# An antibody against a helical face of a P-II protein

A glutamate projects from a helix of the target, a P-II family nitrogen regulator from Acidithiobacillaceae, toward both chains of an antibody Fv. All structures and outcomes here come from computation, with no affinity measured.

Target: MANAISWIRVTAIVRPQRMDQICDGLAELGVGGVTVSEVEGVGQQRGYSTLRSGAWYQSASHPKVQIETIVAADDADRVVALVTSNAATGEMGDGKIWLEPVLQVVSIREEDGS

Starting antibody: VH: EVQLQQSGPVLVKPGASVKISCKASGYDFTKGFMHWVRQSNGKSLEWIGRINPENGTTSYKHNFKDKASLTVDKSSSTAYMELHSLTSEDSAVYYCARRSFDYWGQGTTLTVSS VL: QAVVTQESALTTSPGETVTLTCRSSTGAVADYGIANWVQEKPDHLFTGLIAGTTYRIPGVPARFSGSLIGDKAALTITGAQTEDEAIYFCALLINKQWVFGGGTKLTVL

Numbering is sequential along each chain. The glutamate is target Glu28, on a helical stretch shared with Arg18, Gln21 and Asp24; another runs from Arg78 to Asn86. Each mutant is built on and compared with the template, the best design so far.

## The first loop of each chain

What do light-chain p.Ala30Leu, p.Asp31Met and p.Tyr32Phe do in CDR-L1?

Result: Predicted binding is greatly reduced. In the template, the Ala30 backbone hydrogen-bonds to target Arg18 and Gln21, Asp31 forms a salt bridge with Arg18, and Tyr32 grazes Gln21. The mutant cannot be placed reliably, so the lost charge is only a suspect.

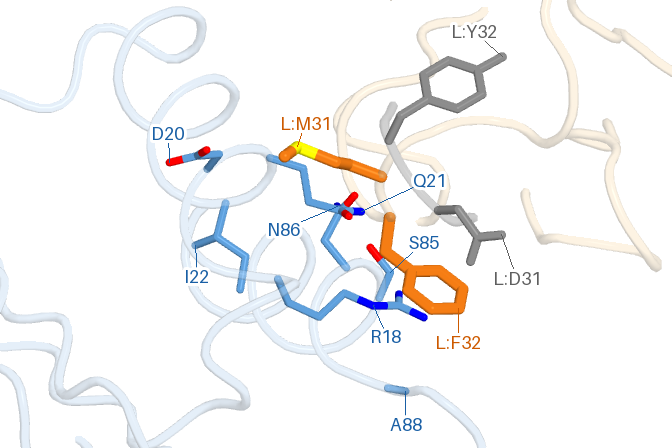
Light-chain p.Asp31Met and p.Tyr32Phe, laid onto the earlier pose near target Arg18 and Gln21, with old side chains gray, new ones orange and target residues blue. Throughout, dashed lines are the polar contacts of just the one model drawn; some don't hold up in repeat predictions, and the text doesn't count them.

How does heavy-chain p.Phe33Lys fare alongside heavy-chain p.Arg99Gly and light-chain p.Asp31Gly?

Result: Predicted binding falls sharply, again without a trustworthy pose. The changes remove the Phe33 ring from target Ala27 and Glu28, along with the side chains that bridge to target Asp75 (Arg99) and Arg18 (Asp31). Any could matter.

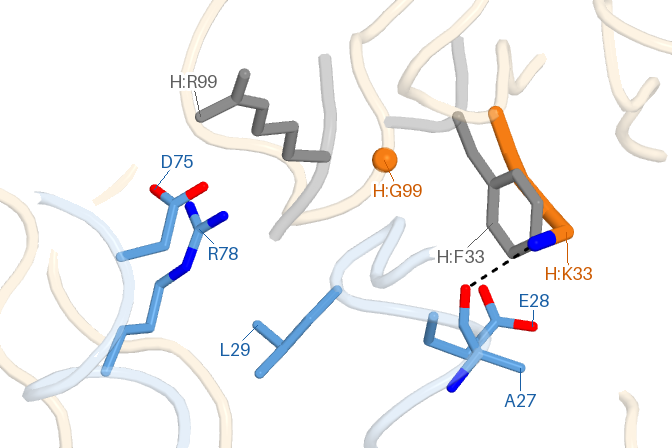
Heavy-chain p.Phe33Lys and p.Arg99Gly near target Ala27, Glu28 and Asp75.

What about heavy-chain p.Phe33Met alone?

Result: Predicted binding is improved, and this becomes the template. Methionine only brushes target Ala27, Glu28 and Gly30, but heavy-chain Arg50 gains a salt bridge to Glu28, and Arg99 a hydrogen bond to the target Leu29 backbone. Replacing the rigid ring with a flexible, uncharged side chain may let these neighbours settle.

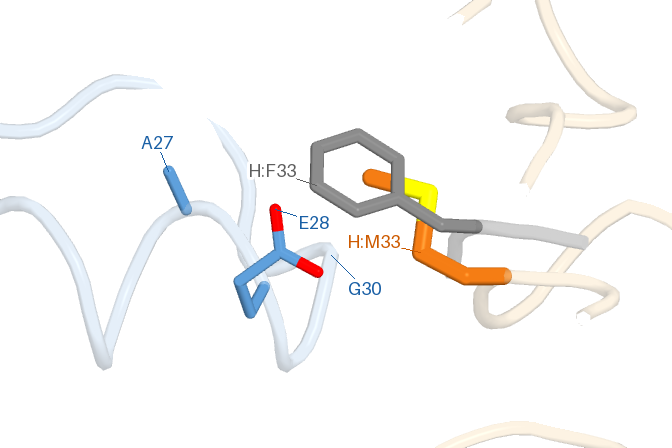
Heavy-chain p.Phe33Met beside target Ala27, Glu28 and Gly30.

## Around the third light-chain loop

What follows from light-chain p.Asn95Ser in CDR-L3?

Result: Predicted binding is essentially unchanged, and the template stays. Neither small polar residue keeps contact with the target.

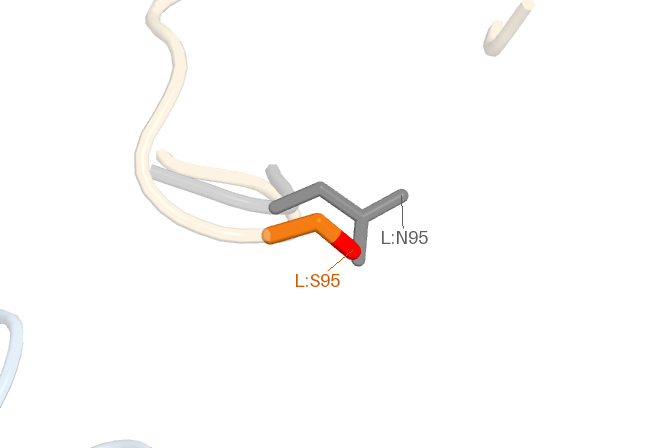
Light-chain p.Asn95Ser, with no target residue near enough to draw.

How do light-chain p.Tyr32Asn, p.Thr54Ile and p.Leu93Asn act together?

Result: The mutant is predicted to bind far more weakly. Ile54 sits more closely against target Ser85 than threonine does, but Asn32 loses a faint touch on Gln21, and Asn93 gives up leucine's contact with Asp24 and Glu28. Even charged target residues have carbon stems, which leucine probably covers better than asparagine.

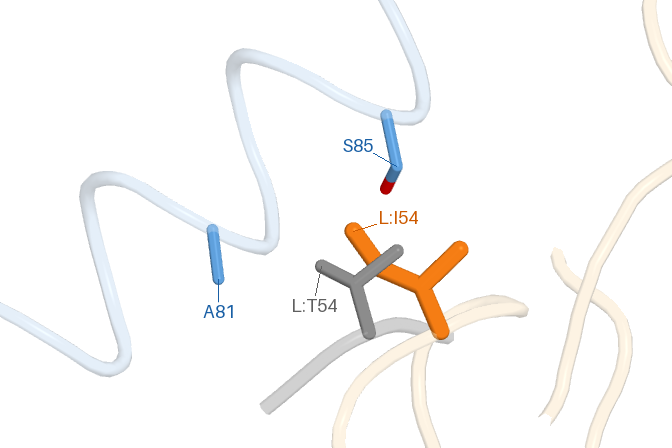
Light-chain p.Thr54Ile beside target Ala81 and Ser85.

And if light-chain p.Leu93Asn is paired with light-chain p.Asp31His?

Result: Predicted binding is greatly reduced. Asn93 again loses contact, while His31 merely skims target Gln21 instead of pairing with Arg18. The bridge from heavy-chain Arg50 to target Glu28 also disappears. Both changes are plausible causes.

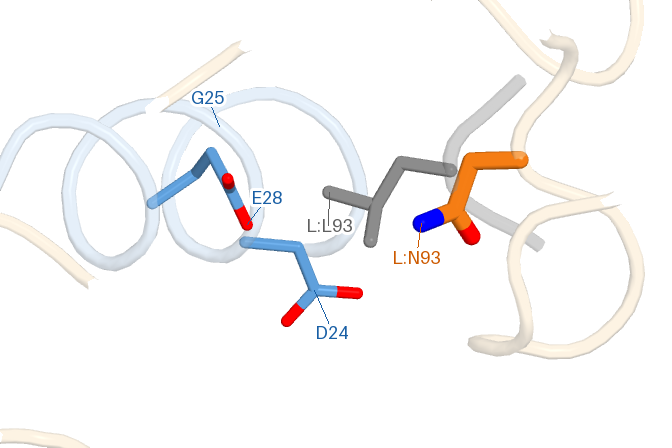
Light-chain p.Leu93Asn near target Asp24, Gly25 and Glu28.

## Between the target helices

What happens with heavy-chain p.Arg99Met and light-chain p.Gly52Ile?

Result: Predicted binding is reduced. Met99 rests on target Leu29, shedding arginine's like-charge approach to Arg78 but also its bonds to Asp75 and the Leu29 backbone. Ile52 trades a backbone hydrogen bond to target Ser85 for contact with Arg78, Ala81 and Leu82. The nonpolar gains apparently do not repay the polar losses.

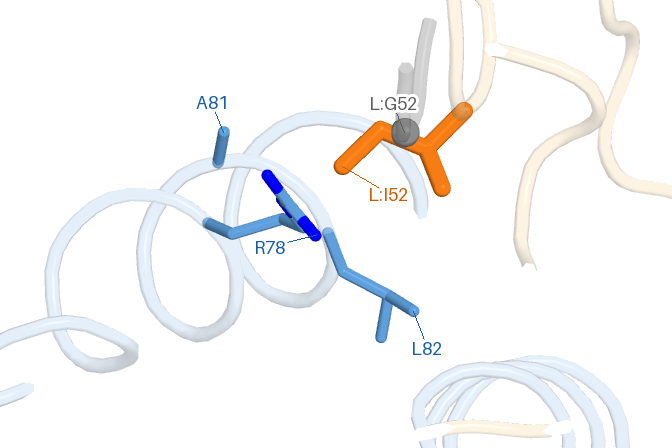
Light-chain p.Gly52Ile against target Arg78, Ala81 and Leu82.

Where do heavy-chain p.Ser100Leu and light-chain p.Tyr32Val lead?

Result: This mutant is predicted to bind more tightly and becomes the template. Ser100 in CDR-H3 hardly reaches target Leu29 and Arg78, whereas leucine lies against Glu28 and Leu29. Val32, like tyrosine, just grazes target Gln21. Heavy-chain His35 and the Met33 backbone gain hydrogen bonds to target Glu28, and light-chain Thr54 to Ser85. Leucine's nonpolar bulk is a plausible contributor, though it is not tested alone.

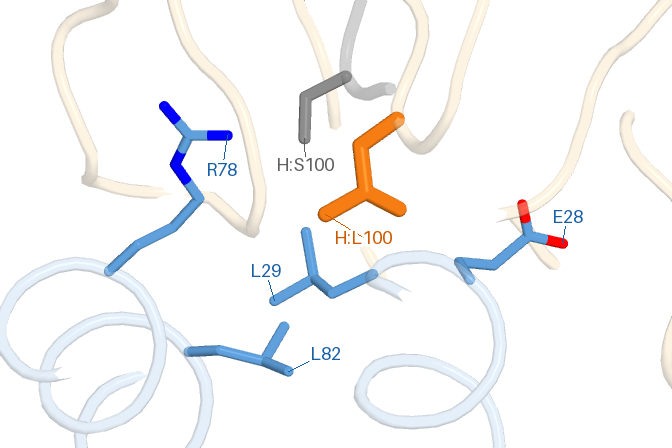
Heavy-chain p.Ser100Leu near target Glu28, Leu29 and Arg78.

What comes of light-chain p.Ile34Tyr with p.Thr54Val?

Result: Predicted binding drops steeply. Ile34 leans on target Leu82; tyrosine also reaches Gln21, Gly25 and Asn86 and hydrogen-bonds to the helix backbone. Valine, lacking a hydroxyl, loses Thr54's bond to target Ser85. That loss or crowding by the ring may outweigh the added contacts.

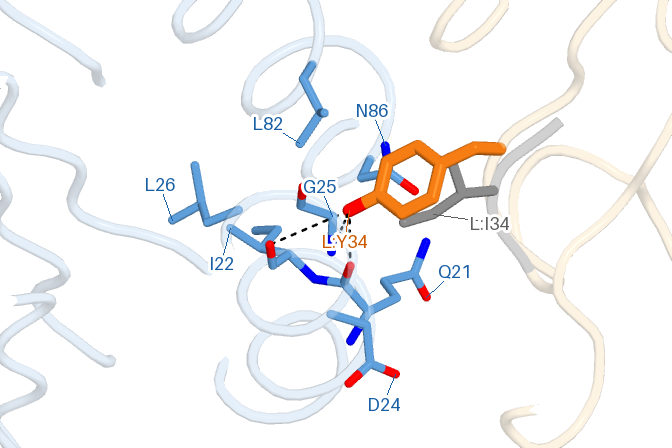
Light-chain p.Ile34Tyr among target Gln21, Gly25, Leu82 and Asn86.

## The charged rim and the second light-chain loop

How does heavy-chain p.Asp102His combine with light-chain p.Ala30Leu and p.Thr54Met?

Result: Much weaker binding is predicted. His102 loses aspartate's salt bridge to target Arg78. Leu30 lies against target Arg18 but no longer hydrogen-bonds to it, and Met54 touches Ser85 without threonine's hydrogen bond. Each change gives up a polar interaction, so the cost may be shared.

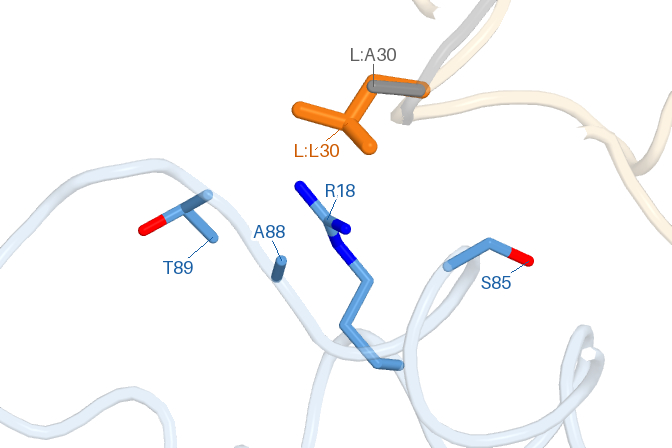
Light-chain p.Ala30Leu near target Arg18, Ser85 and Ala88.

What do heavy-chain p.Arg99Ala and light-chain p.Gly33Leu and p.Gly52Arg produce?

Result: Predicted binding is reduced. Both glycines originally skim the target. Arg52 now bridges to target Asp24 and hydrogen-bonds to Asn86 and the Gln21 backbone, while Leu33 makes no lasting contact and Ala99 meets Glu28 instead of Leu29. The pose shifts, suggesting that the added bulk displaces the existing fit.

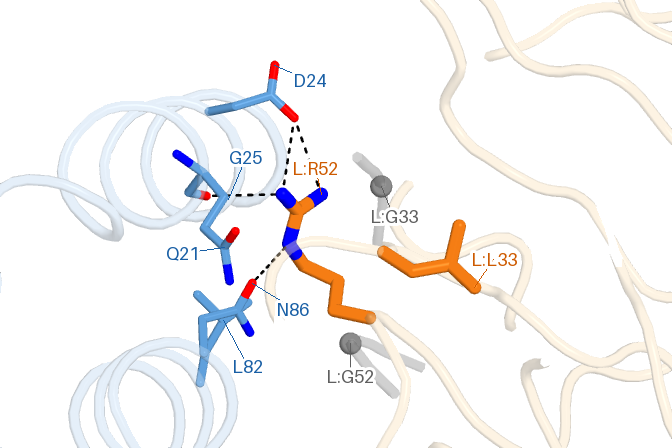
Light-chain p.Gly52Arg and p.Gly33Leu near target Gln21, Asp24 and Asn86, with the old binder laid onto the new pose.

What is the effect of heavy-chain p.Arg99Asn with light-chain p.Pro58Val?

Result: The mutant is predicted to bind more weakly. The shorter Asn99 scarcely reaches target Leu29, where arginine rests, and Val58 loses proline's slight touch on Arg78. The backbone bond between heavy-chain Met33 and target Glu28 also goes. Arginine's reach and polar tip may justify its nearness to another positive charge.

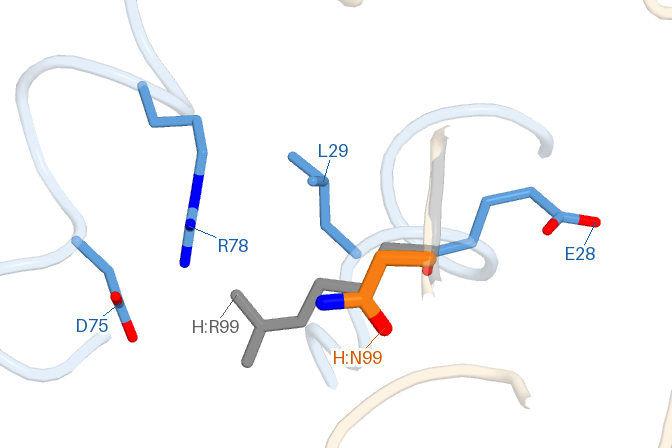
Heavy-chain p.Arg99Asn near target Glu28, Leu29 and Arg78.

## Across the helical face

How do heavy-chain p.Arg50Ser and light-chain p.Gly33Leu and p.Leu93Arg fare?

Result: Predicted binding declines. Arg93 adds a salt bridge to target Asp24, and Leu33 contacts Arg18, Gln21 and Asn86. However, Ser50 abandons target Glu28, and light-chain Asp31 loses its bridge to Arg18. The new charge pair seems a poor exchange for the established ones.

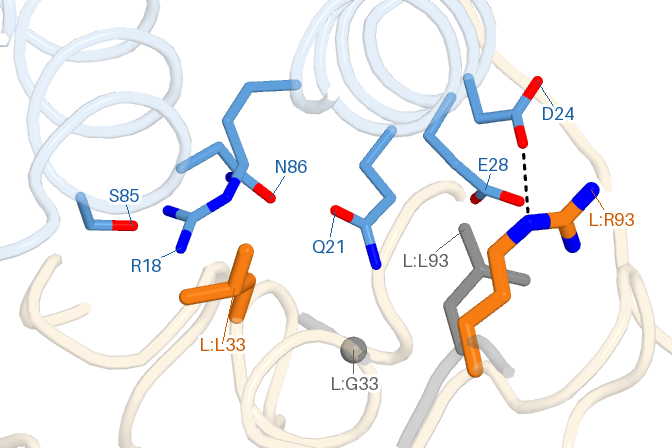
Light-chain p.Gly33Leu and p.Leu93Arg near target Arg18, Gln21 and Asp24, with the old binder laid onto the new pose.

What about light-chain p.Ala30Gly, p.Ile34Val and p.Thr54Arg?

Result: Predicted binding is reduced. Gly30 keeps the backbone bonds to target Arg18 and Gln21, and Val34 still meets Leu82. The clearest loss is at Arg54, which only brushes target Ser85 where threonine hydrogen-bonds, although the smaller side chains could also contribute.

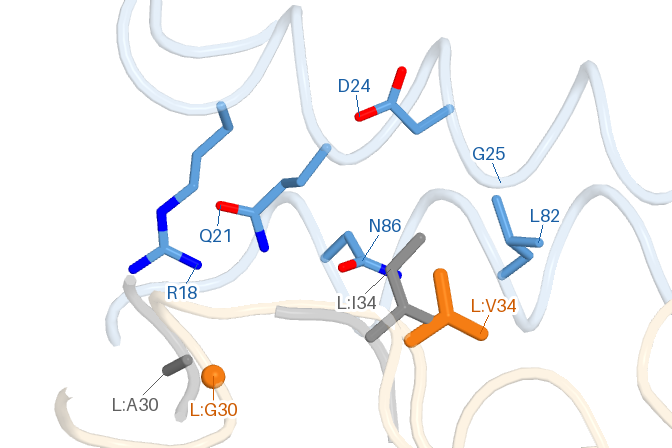
Light-chain p.Ile34Val and p.Ala30Gly near target Arg18, Gln21 and Leu82.

What happens when heavy-chain p.Phe101Leu joins light-chain p.Thr54Ser and p.Trp98His?

Result: Predicted binding is improved, and all three changes are kept. Ser54 preserves the hydrogen bond to target Ser85. Heavy-chain position 101 stays out of contact, and His98 gives up tryptophan's hydrogen bond and close fit to target Glu28, so these contacts do not explain the gain. Elsewhere, heavy-chain Arg98 and Arg99 no longer sit near target Arg78, possibly easing repulsion, and the light-chain Ala51 backbone bonds to it.

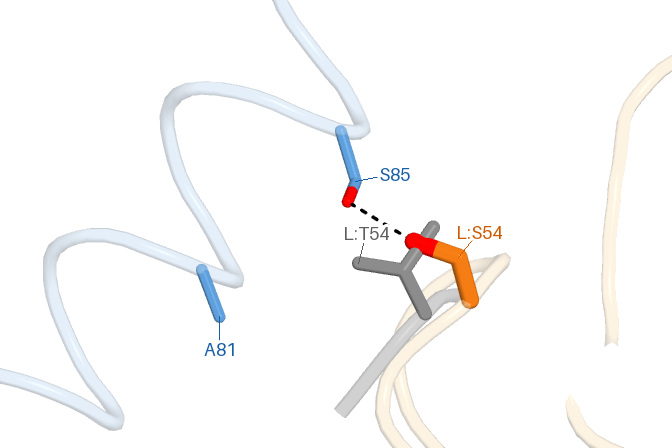
Light-chain p.Thr54Ser beside target Ala81 and Ser85.

## What this surface wants

That last mutant is the best overall, with a confidently modelled interface, and is predicted to bind far more tightly than the start. It carries heavy-chain p.Phe33Met, p.Ser100Leu and p.Phe101Leu, and light-chain p.Tyr32Val, p.Thr54Ser and p.Trp98His.

Final antibody: VH: EVQLQQSGPVLVKPGASVKISCKASGYDFTKGMMHWVRQSNGKSLEWIGRINPENGTTSYKHNFKDKASLTVDKSSSTAYMELHSLTSEDSAVYYCARRLLDYWGQGTTLTVSS VL: QAVVTQESALTTSPGETVTLTCRSSTGAVADVGIANWVQEKPDHLFTGLIAGTSYRIPGVPARFSGSLIGDKAALTITGAQTEDEAIYFCALLINKQHVFGGGTKLTVL

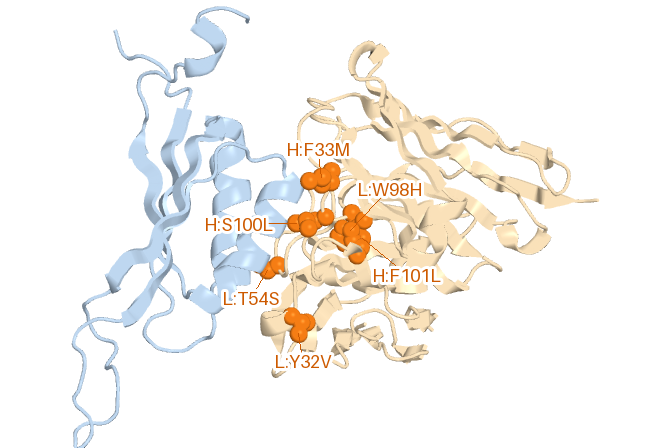
The final complex, with the target pale blue, the binder pale orange and changed side chains as orange spheres.

The predictions favor surrounding target Glu28 with a positive charge (heavy-chain Arg50), a hydrogen-bond partner (His35) and nonpolar side chains (Met33 and Leu100), with heavy-chain Arg99 lying along Glu28 and Leu29.

On the light chain, they favor an acid at position 31 for target Arg18, the Ala30 backbone for Arg18 and Gln21, and Leu93 with positive Lys96 for Asp24. Target Ser85 appears to want a small hydroxyl side chain at light-chain position 54, while light-chain Tyr55 covers target Arg78 and Ala81.

They disfavor added bulk at light-chain positions 30, 33, 34 and 52, and replacing light-chain Asp31, Leu93 or heavy-chain Arg99, though all these lessons come from combined changes. Above all, they warn against buying new contacts at the expense of established salt bridges and hydrogen bonds.